An antibody Fv against Psychromonas acylphosphatase

The target was acylphosphatase from Psychromonas, possibly one domain of the full protein: MEEQDIQYVYKAIVKGKVQGVGFRYFTSKQAKRFNVLGHAKNLQDGSVEVLMLAKKASLLSLIQWLENGPETAIVESFEGEFIDVTEIGDEKPSGFSCL

The starting binder was this antibody Fv: VH: QVQLQESGPGLVKPSETLSLTCTVSGGSVSSDLWSWIRQPPGKGLEWIGYILYEGRTNYNPSLRSRVTISVDTSKNQFSLKLSSVTAADTAVYYCARVVYDDDIMIYAFDIWGQGTMVTVSS VL: DIQMTQSPSSLSASVGDRVTITCQASQDIIDFLNWYQQKPGKAPKLLIYDASNLYTGVPSRFSGSGSGTDFTFTISSLQPEDIATYYCQQSDSKPFTFGLGTKVDIK

A model of the two together, with the target as the first chain:
């Protein structure tokens, strides 16, 4: 099985001025461009959780974009890790949602 | 409802600075992104730039060296200065709201002023 | 800069006709494409955003479709009040750029 066909899950927490500034909107559009499933979710502490499910190359493309985000946002930190697919529960995302 | 109104001189001499103000009513200049767009007579639309809520700006590269957009929160206004004008800068100038929403749309211009004609004449 | 090529530059149609306008971007813009209506002497009005979404208060006879580089704007049944110039505008990359417009007249 080629690595390119294996689906990976990456979970990131993005901190900074990232809520109310179009961060989830632009992330969802870039996710469509890179064929990444998951979500961008506003957290109560003002950060955004980004969950990404895709082939490794697609994940890396979206991650690279997320390090700076859209110009309307100010990304102060980006911390993420690969996680086991079982950690996202039984329901695989069918698209990319803003939560 | 948010409404926008341009004001400023309709005639500017070559080499001088074009200066326009957009007055925001029915909303706060601090709540959205604000843009200037121009249209030479009988021609298409050209985006000039916008200003974000904390004073950061983004300008069309073709105009960047001559453009300043700024906000005056005490008067609920934003403004355009375009230096060193020539006849090529003759146009109707519009101010517009750039709406952004995490869930809907960004960089659409949903509310426009009526426009003000600026003629650059020697 | 992303160039937006609109076709046709002008058209005439009868009341009740279906009108179709196209817009082509010089590179992939996903669905970051907006449509505006401008009547003579007036500011543009937003009709369609993100290729296919009808802006609030816009009549349902207006619609849009497409993604990537090729986009279509349709008036399903042309009305006398639809005499205007229509513009597409991409919002994927700065500078934001507009098509040159399509003038729509009634025969």
């Amino acid at each position: 099985m080629e690595e390119q066909d294996i689906q990976y899950v990456y979970k990131a927490i993005v901190k900074g001025k990232v809520q109310g500034v179009g961060f989830r909107y632009f992330t969802s559009k870039q996710a469509k461009r890179f064929n990444v499933l998951g979500h961008a979710k506003n957290l109560q502490d003002g950060s955004v959780e980004v969950l990404m499910l895709a082939k490794k190359a697609s994940l890396l493309s979206l991650i690279q974009w997320l390090e700076n985000g859209p110009e309307t946002a100010i990304v102060e930190s980006f911390e993420g890790e690969f996680i086991d697919v079982t950690e996202i529960g039984d329901e695989k995302p069918s698209g990319f949602s803003c939560l | 409802q948010v409404q926008l109104q341009e004001s400023g001189p309709g005639l500017v001499k070559p080499s001088e600075t074009l200066s326009l103000t957009c007055t925001v009513s029915g909303g706060s200049v601090s709540s959205d992104l604000w843009s200037w767009i121009r249209q030479p007579p009988g021609k298409g639309l050209e985006w000039i730039g916008y200003i974000l809520y904390e004073g950061r700006t983004n300008y069309n590269p073709s105009l960047r060296s001559r453009v300043t957009i700024s906000v005056d929160t005490s008067k609920n206004q934003f403004s355009l200065k375009l230096s060193s004008v020539t006849a090529a800068d003759t146009a109707v100038y519009y101010c517009a709201r750039v709406v952004y929403d995490d869930d809907i749309m960004i960089y659409a211009f949903d509310i426009w002023g009526q426009g003000t004609m600026v003629t650059v004449s020697s | 800069d992303i160039q937006m090529t609109q076709s046709p530059s002008s058209l005439s149609a009868s009341v009740g006709d279906r009108v179709t306008i196209t817009c082509q971007a010089s590179q992939d813009i996903i669905d970051f494409l907006n449509w505006y209506q401008q009547k003579p002497g007036k500011a543009p009005k937003l009709l369609i955003y993100d290729a296919s979404n009808l802006y609030t208060g816009v009549p349902s006879r207006f619609s849009g479709s497409g993604s990537g580089t090729d986009f279509t704007f349709t008036i399903s049944s042309l009305q006398p009040e639809d005499i205007a110039t229509y513009y597409c505008q991409q919002s994927d990359s700065k500078p934001f750029t507009f098509g040159l417009g399509t003038k729509v007249d009634i025969k």

The site took in a loop at V21 and G22, the helix running from F23 to R33, a second loop from E71 to A73, and strand residues K17, I74 and C98. I mark the binder's heavy and light chains H: and L:, numbered sequentially along each chain, and leave target residues unprefixed. Every structure and every effect on binding here was computed, and none was measured. A script chose the replacements, making each mutant from the baseline, the best design up to that point.

We began in CDR-L1 with L:I30G and L:F32N. L:I30 had rested against R33, and L:F32 against Y25, F26 and K29. In this model, the pair appeared to leave the binder worse at binding, and it was dropped. The glycine only grazed R33, and the asparagine kept just a hydrogen bond to K29, probably too little return for the nonpolar contact surrendered.

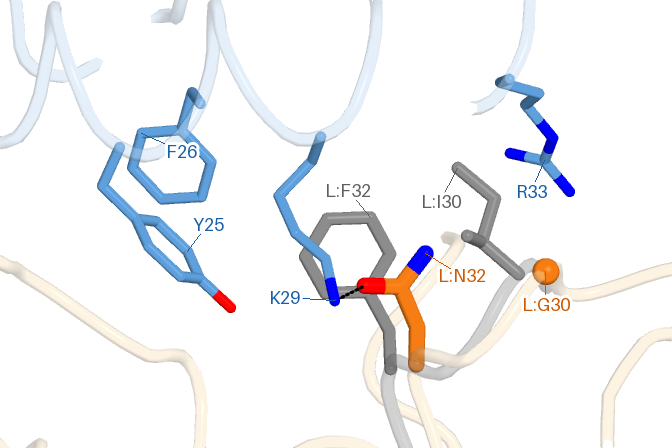
L:I30G and L:F32N are shown near Y25, F26, K29 and R33, with old side chains gray, new ones orange and target residues blue. These views use one predicted model apiece and draw its polar contacts as dashes; the discussion ignores those that don't recur across predictions.

Next came H:S30G and H:M105E. The CDR-H1 serine had no lasting contact, and the CDR-H3 methionine brushed Y25. This mutant's predicted engagement with the target intensified, and it became the baseline. Neither new residue added a contact, but H:Y100 reached T72, L:I30 reached K29, and H:Y107 took over from H:I106 against Y25. An extra acid may have suited the basic helix.

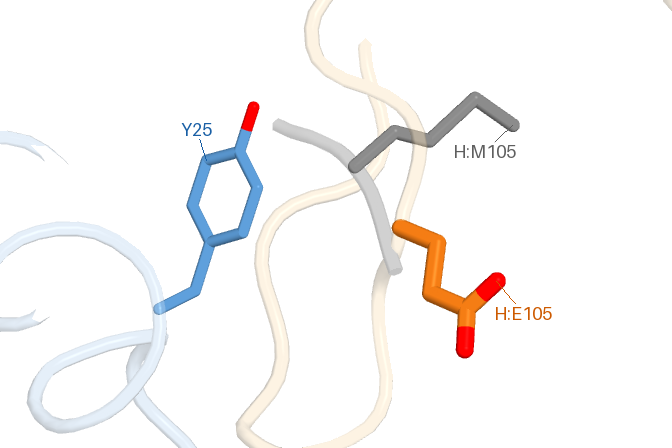
H:M105E is shown beside Y25.

H:G55D replaced a CDR-H2 glycine that had no regular contact with the target. Placed in the baseline, it shifted predicted binding favorably and was kept. The aspartate made no steady contact either, yet H:Y100 gained F26 and H:D102 hydrogen-bonded to the backbone of Y25. The benefit seemed indirect, perhaps through loop shape or overall charge.

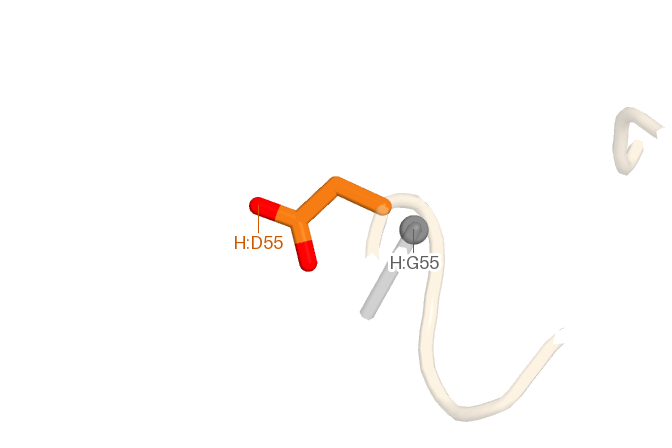
H:G55D is shown with the old binder laid onto the new pose and no target residue close enough to draw.

H:G30S restored the original serine where the glycine had no steady contact. The modelled hold was neither tighter nor looser, so the glycine stayed. The serine also stood clear, although H:R56 now touched I74. This suggested that H:M105E had supplied the earlier gain from that pair.

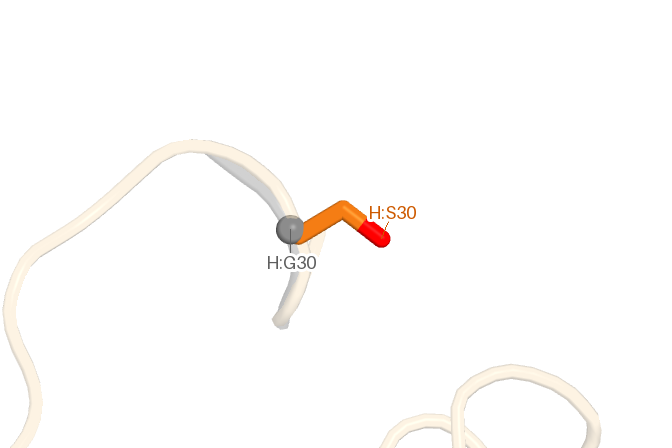
H:G30S is shown with no target residue near enough to draw.

Then came L:F32I and L:S91I. The phenylalanine had lain against Y25, F26 and K29, while the CDR-L3 serine had no stable contact. Predicted affinity improved, and both were carried forward. L:I32 touched only K29, and L:I91 had no steady partner. Elsewhere, H:L52 gained E71, H:E105 gained C98, and H:Y53 left K17. H:D102 settled against Y25 while losing hydrogen bonds to the G22 and Y25 backbone. The Fv may have reseated slightly, but neither isoleucine could be credited separately.

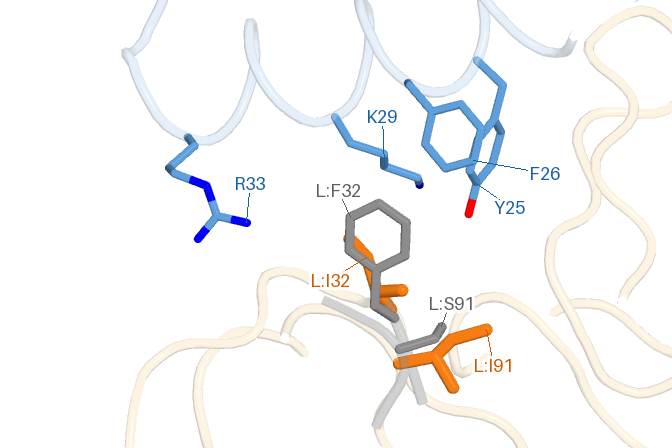
L:F32I and L:S91I are shown with Y25, F26, K29 and R33.

H:D102V altered a CDR-H3 aspartate that lay against G22, R24 and Y25, hydrogen-bonded to the backbone of F23 and R24, and formed a salt bridge with R24. With it, the binder was expected to bind far less tightly, and the aspartate stayed. Valine kept the packing but none of the polar bonds, and H:E105 lost C98. The first turn of a helix exposes backbone NH groups, which a carboxylate can satisfy and valine cannot; that probably explained the cost.

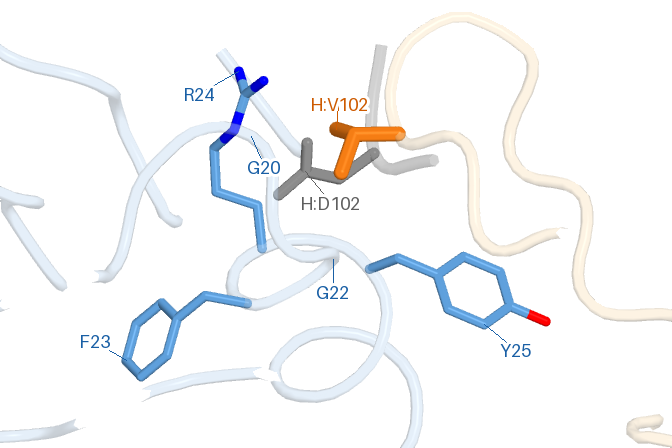
H:D102V is shown with G20, G22, F23, R24 and Y25.

The next mutant combined H:Y100R and L:D28P. The CDR-H3 tyrosine had touched V21, F26 and T72, and the CDR-L1 aspartate had skimmed R33. In the model, the pair left the binder much worse at binding and was discarded. Proline still skimmed R33, while arginine retained only T72. Losing the ring from the nonpolar V21 and F26 was the likelier cause.

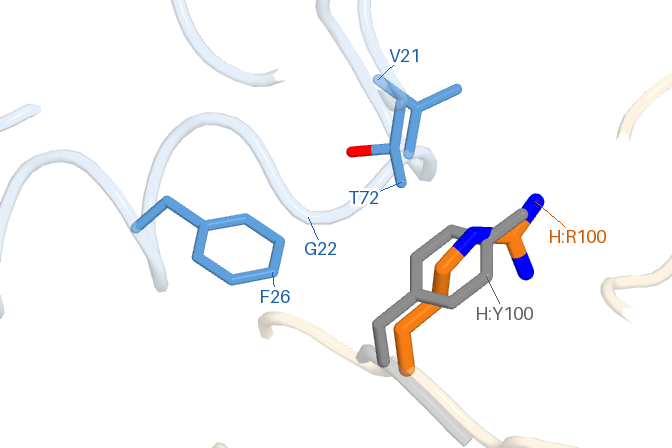
H:Y100R is shown with V21, G22, F26 and T72.

H:D102R and L:I32L changed the aspartate at the helix tip and the isoleucine on K29. Predicted engagement faded, and the baseline stood. Leucine touched both Y25 and K29, but arginine found no steady partner, H:D103 lost its salt bridge to R24, and H:Y100 lost F26. A positive charge was plausibly unwelcome beside R24.

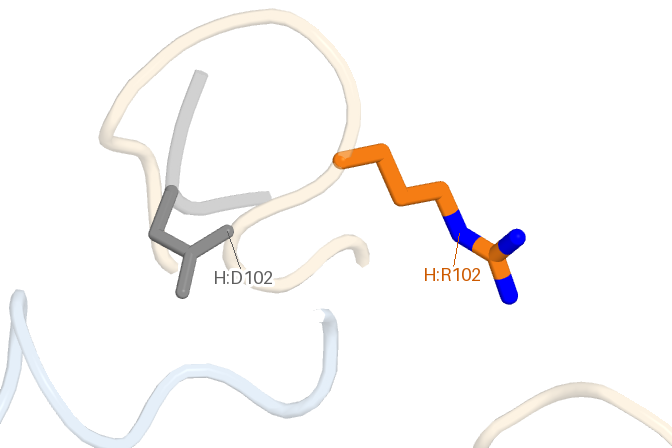
H:D102R is shown with the old binder laid onto the new pose and no target residue within drawing range.

H:Y50F and H:D103G came next. The CDR-H2 tyrosine had touched and hydrogen-bonded to E71, and the CDR-H3 aspartate had paired with R24. Together they shifted predicted binding very unfavorably and were set aside. Phenylalanine touched T72 instead, glycine had no lasting contact, and H:D102 lost its bonds to the F23 and R24 backbone. With polar links gone from both ends of the site, either replacement could have been responsible.

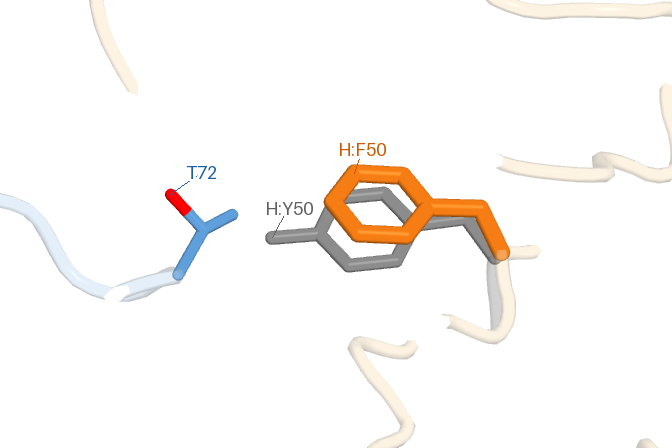
H:Y50F is shown near T72, with the old binder laid onto the new pose.

Also in CDR-H2 were H:L52R and H:Y53N. The leucine had lain on E71 and T72, and the tyrosine on T72, with a hydrogen bond to its backbone. The modelled hold was looser, so neither was kept. Arginine preserved the packing and bonded to the E71 backbone, but H:R56 lost its own bond there, and asparagine fell out of contact. One bond had apparently been swapped for another while the tyrosine's contribution disappeared.

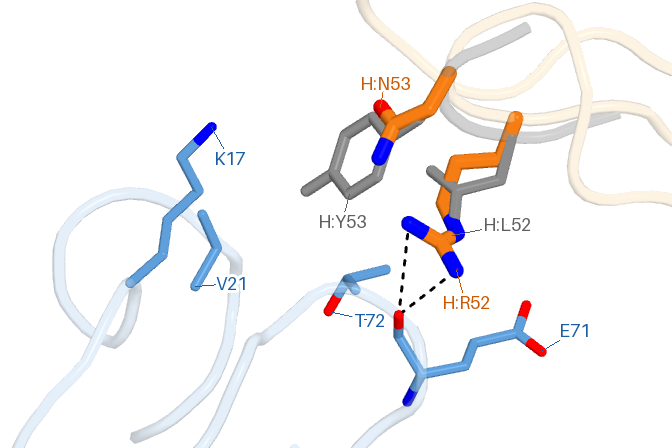
H:L52R and H:Y53N are shown with K17, V21, E71 and T72.

L:I32R and L:K94V replaced the isoleucine against K29 and a CDR-L3 lysine paired with E71. Predicted affinity worsened greatly, and the baseline remained. The model could not place this binder reliably, so its contacts were unknown. Repulsion from K29 and removal of the charge facing E71 were both plausible causes.

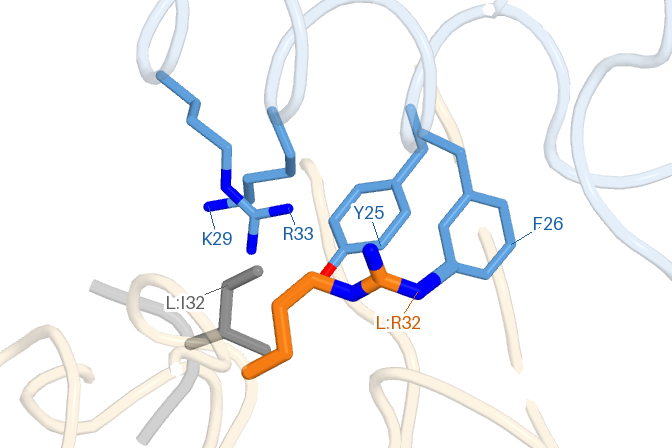
L:I32R is shown with Y25, F26, K29 and R33.

H:Y100H and H:D102S changed both the ring on V21, F26 and T72 and the acid at the helix tip. This binder was expected to bind much less tightly and was dropped. Histidine held only V21, and serine hardly reached R24. H:E105 took over a salt bridge to R24 as H:D103 lost its own, apparently too little to offset the two shortened side chains.

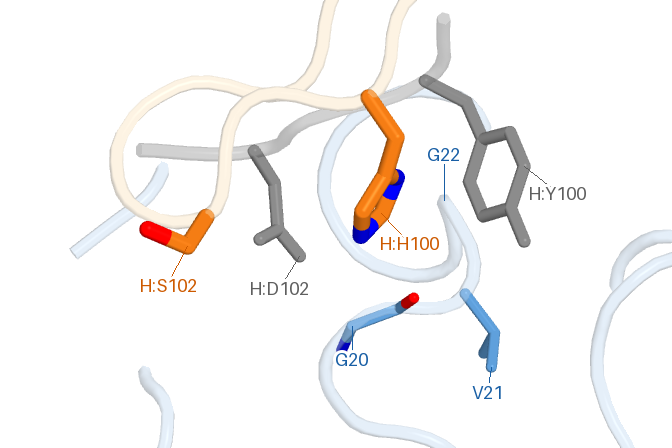
H:Y100H and H:D102S are shown with G20, V21 and G22, the old binder laid onto the new pose.

H:Y100N replaced that same tyrosine by itself. In this model, it appeared to leave the binder far worse at binding, and the tyrosine stayed. Asparagine touched only T72, and H:D102 slipped off Y25. This isolated the position and suggested that spanning V21 and F26 took a large, mostly nonpolar side chain.

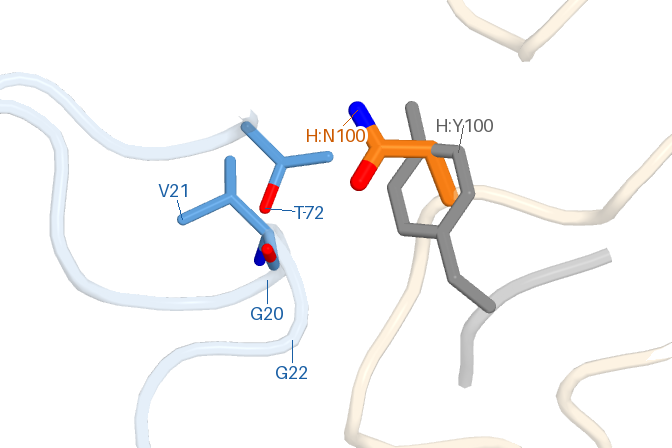
H:Y100N is shown with G20, V21, G22 and T72, the old binder laid onto the new pose.

Next were H:E105F and L:D50I. The glutamate had touched C98, while the CDR-L2 aspartate had touched and hydrogen-bonded to Y25 and formed a salt bridge with K29. Predicted engagement faded sharply, and both acids stayed. Phenylalanine lay on Y25 and C98, and isoleucine on Y25 alone. Nonpolar contact seemed a poor exchange for the charges and polar bonds removed.

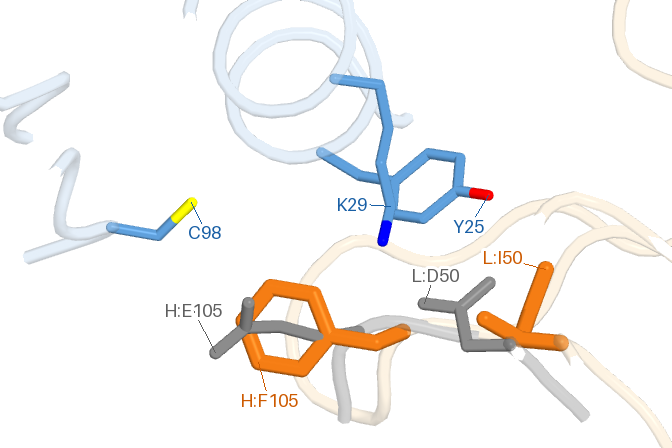
H:E105F and L:D50I are shown with Y25, K29 and C98.

H:R56I and H:Y100F altered the CDR-H2 arginine bonded to the E71 backbone and the tyrosine on V21, F26 and T72. Placed in the baseline, they left predicted binding about where it was and were not adopted. Isoleucine leaned on E71, and phenylalanine kept all the tyrosine's partners. Unless opposing effects cancelled, the hydroxyl and the arginine's bond were both dispensable.

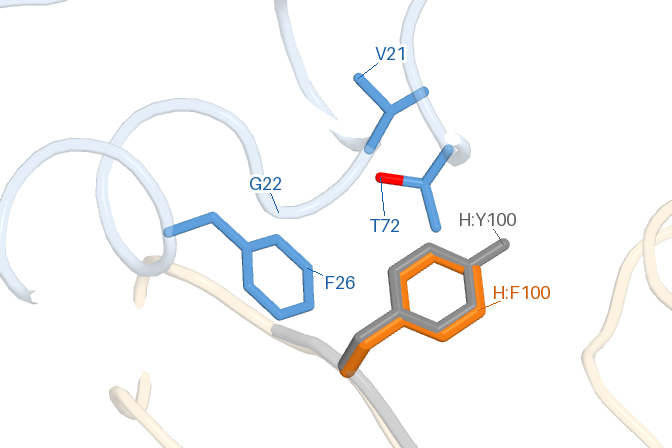
H:Y100F is shown with V21, G22, F26 and T72.

H:D103E lengthened the acid paired with R24. The modelled hold was essentially unchanged, so the aspartate remained. Glutamate formed the same salt bridge, suggesting some latitude in reach as long as the charge was there.

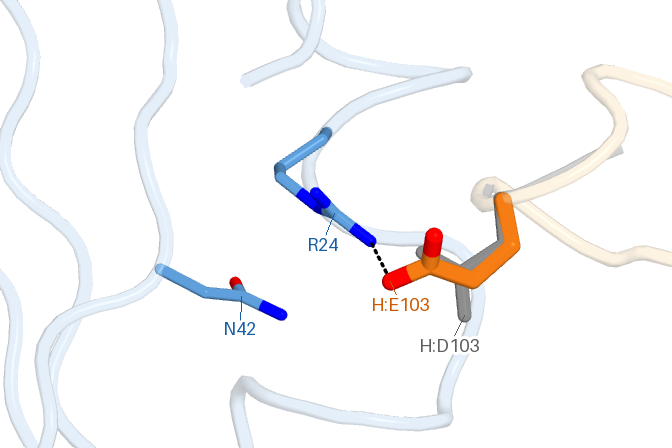
H:D103E is shown with R24 and N42.

H:D102H and H:E105F replaced the acids at the helix tip and against C98. Predicted affinity worsened, and the baseline was retained. Histidine had no steady contact, while phenylalanine spread over R24, Y25 and C98. The missing carboxylate at H:102 probably mattered again, although the contacts did not explain why the histidine and arginine mutants suffered less than the valine one.

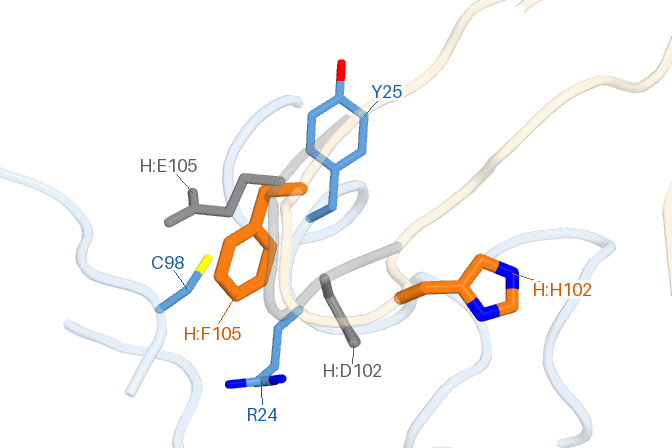
H:D102H and H:E105F are shown with R24, Y25 and C98, the old binder laid onto the new pose.

L:D50Y changed only the aspartate bonded to Y25 and K29. With it, the binder was expected to bind far less tightly, and it was discarded. Tyrosine lay against both residues but made neither the hydrogen bond nor the salt bridge, and H:Y107 lost Y25. As with isoleucine, packing apparently could not stand in for the carboxylate.

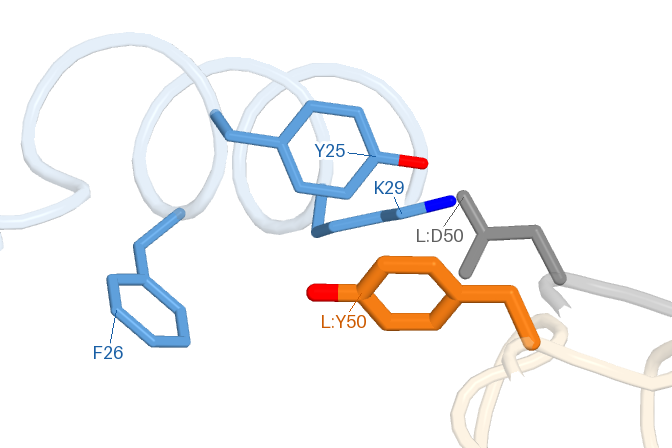
L:D50Y is shown with Y25, F26 and K29.

The best design therefore carried H:S30G, H:G55D, H:M105E, L:F32I and L:S91I. It had a confidently modelled interface and was predicted to bind far better than the start. Its sequence was: VH: QVQLQESGPGLVKPSETLSLTCTVSGGSVGSDLWSWIRQPPGKGLEWIGYILYEDRTNYNPSLRSRVTISVDTSKNQFSLKLSSVTAADTAVYYCARVVYDDDIEIYAFDIWGQGTMVTVSS VL: DIQMTQSPSSLSASVGDRVTITCQASQDIIDILNWYQQKPGKAPKLLIYDASNLYTGVPSRFSGSGSGTDFTFTISSLQPEDIATYYCQQIDSKPFTFGLGTKVDIK

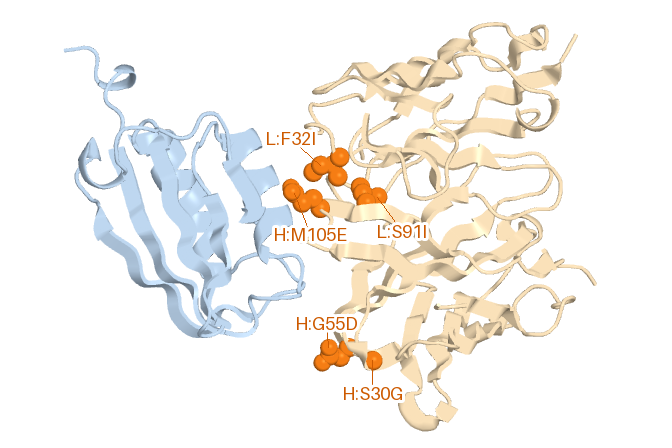
The whole final complex is shown with the target pale blue, the binder pale orange and side chains that differ from the start as orange spheres.

So what did this target want? The predictions favored acids along its basic helix, most clearly aspartate at H:102 for the helix tip and R24, and at L:50 for Y25 and K29. Either acid served at H:103, while L:D31 and L:D92, never varied, met K29, K32 and R33. They also favored a large aromatic ring at H:100, tyrosine or apparently phenylalanine, across V21, F26 and T72. H:D55 helped without a steady contact, and H:E105 probably helped too.

On evidence from paired replacements only, the predictions favored nonpolar residues at L:30 and L:32, with isoleucine at both L:32 and L:91, and keeping H:Y50, H:L52, H:Y53 and L:K94 around E71 and T72. They argued against trading the key acids for bulk, putting a small or charged residue at H:100, and bringing positive charge up to R24 or K29.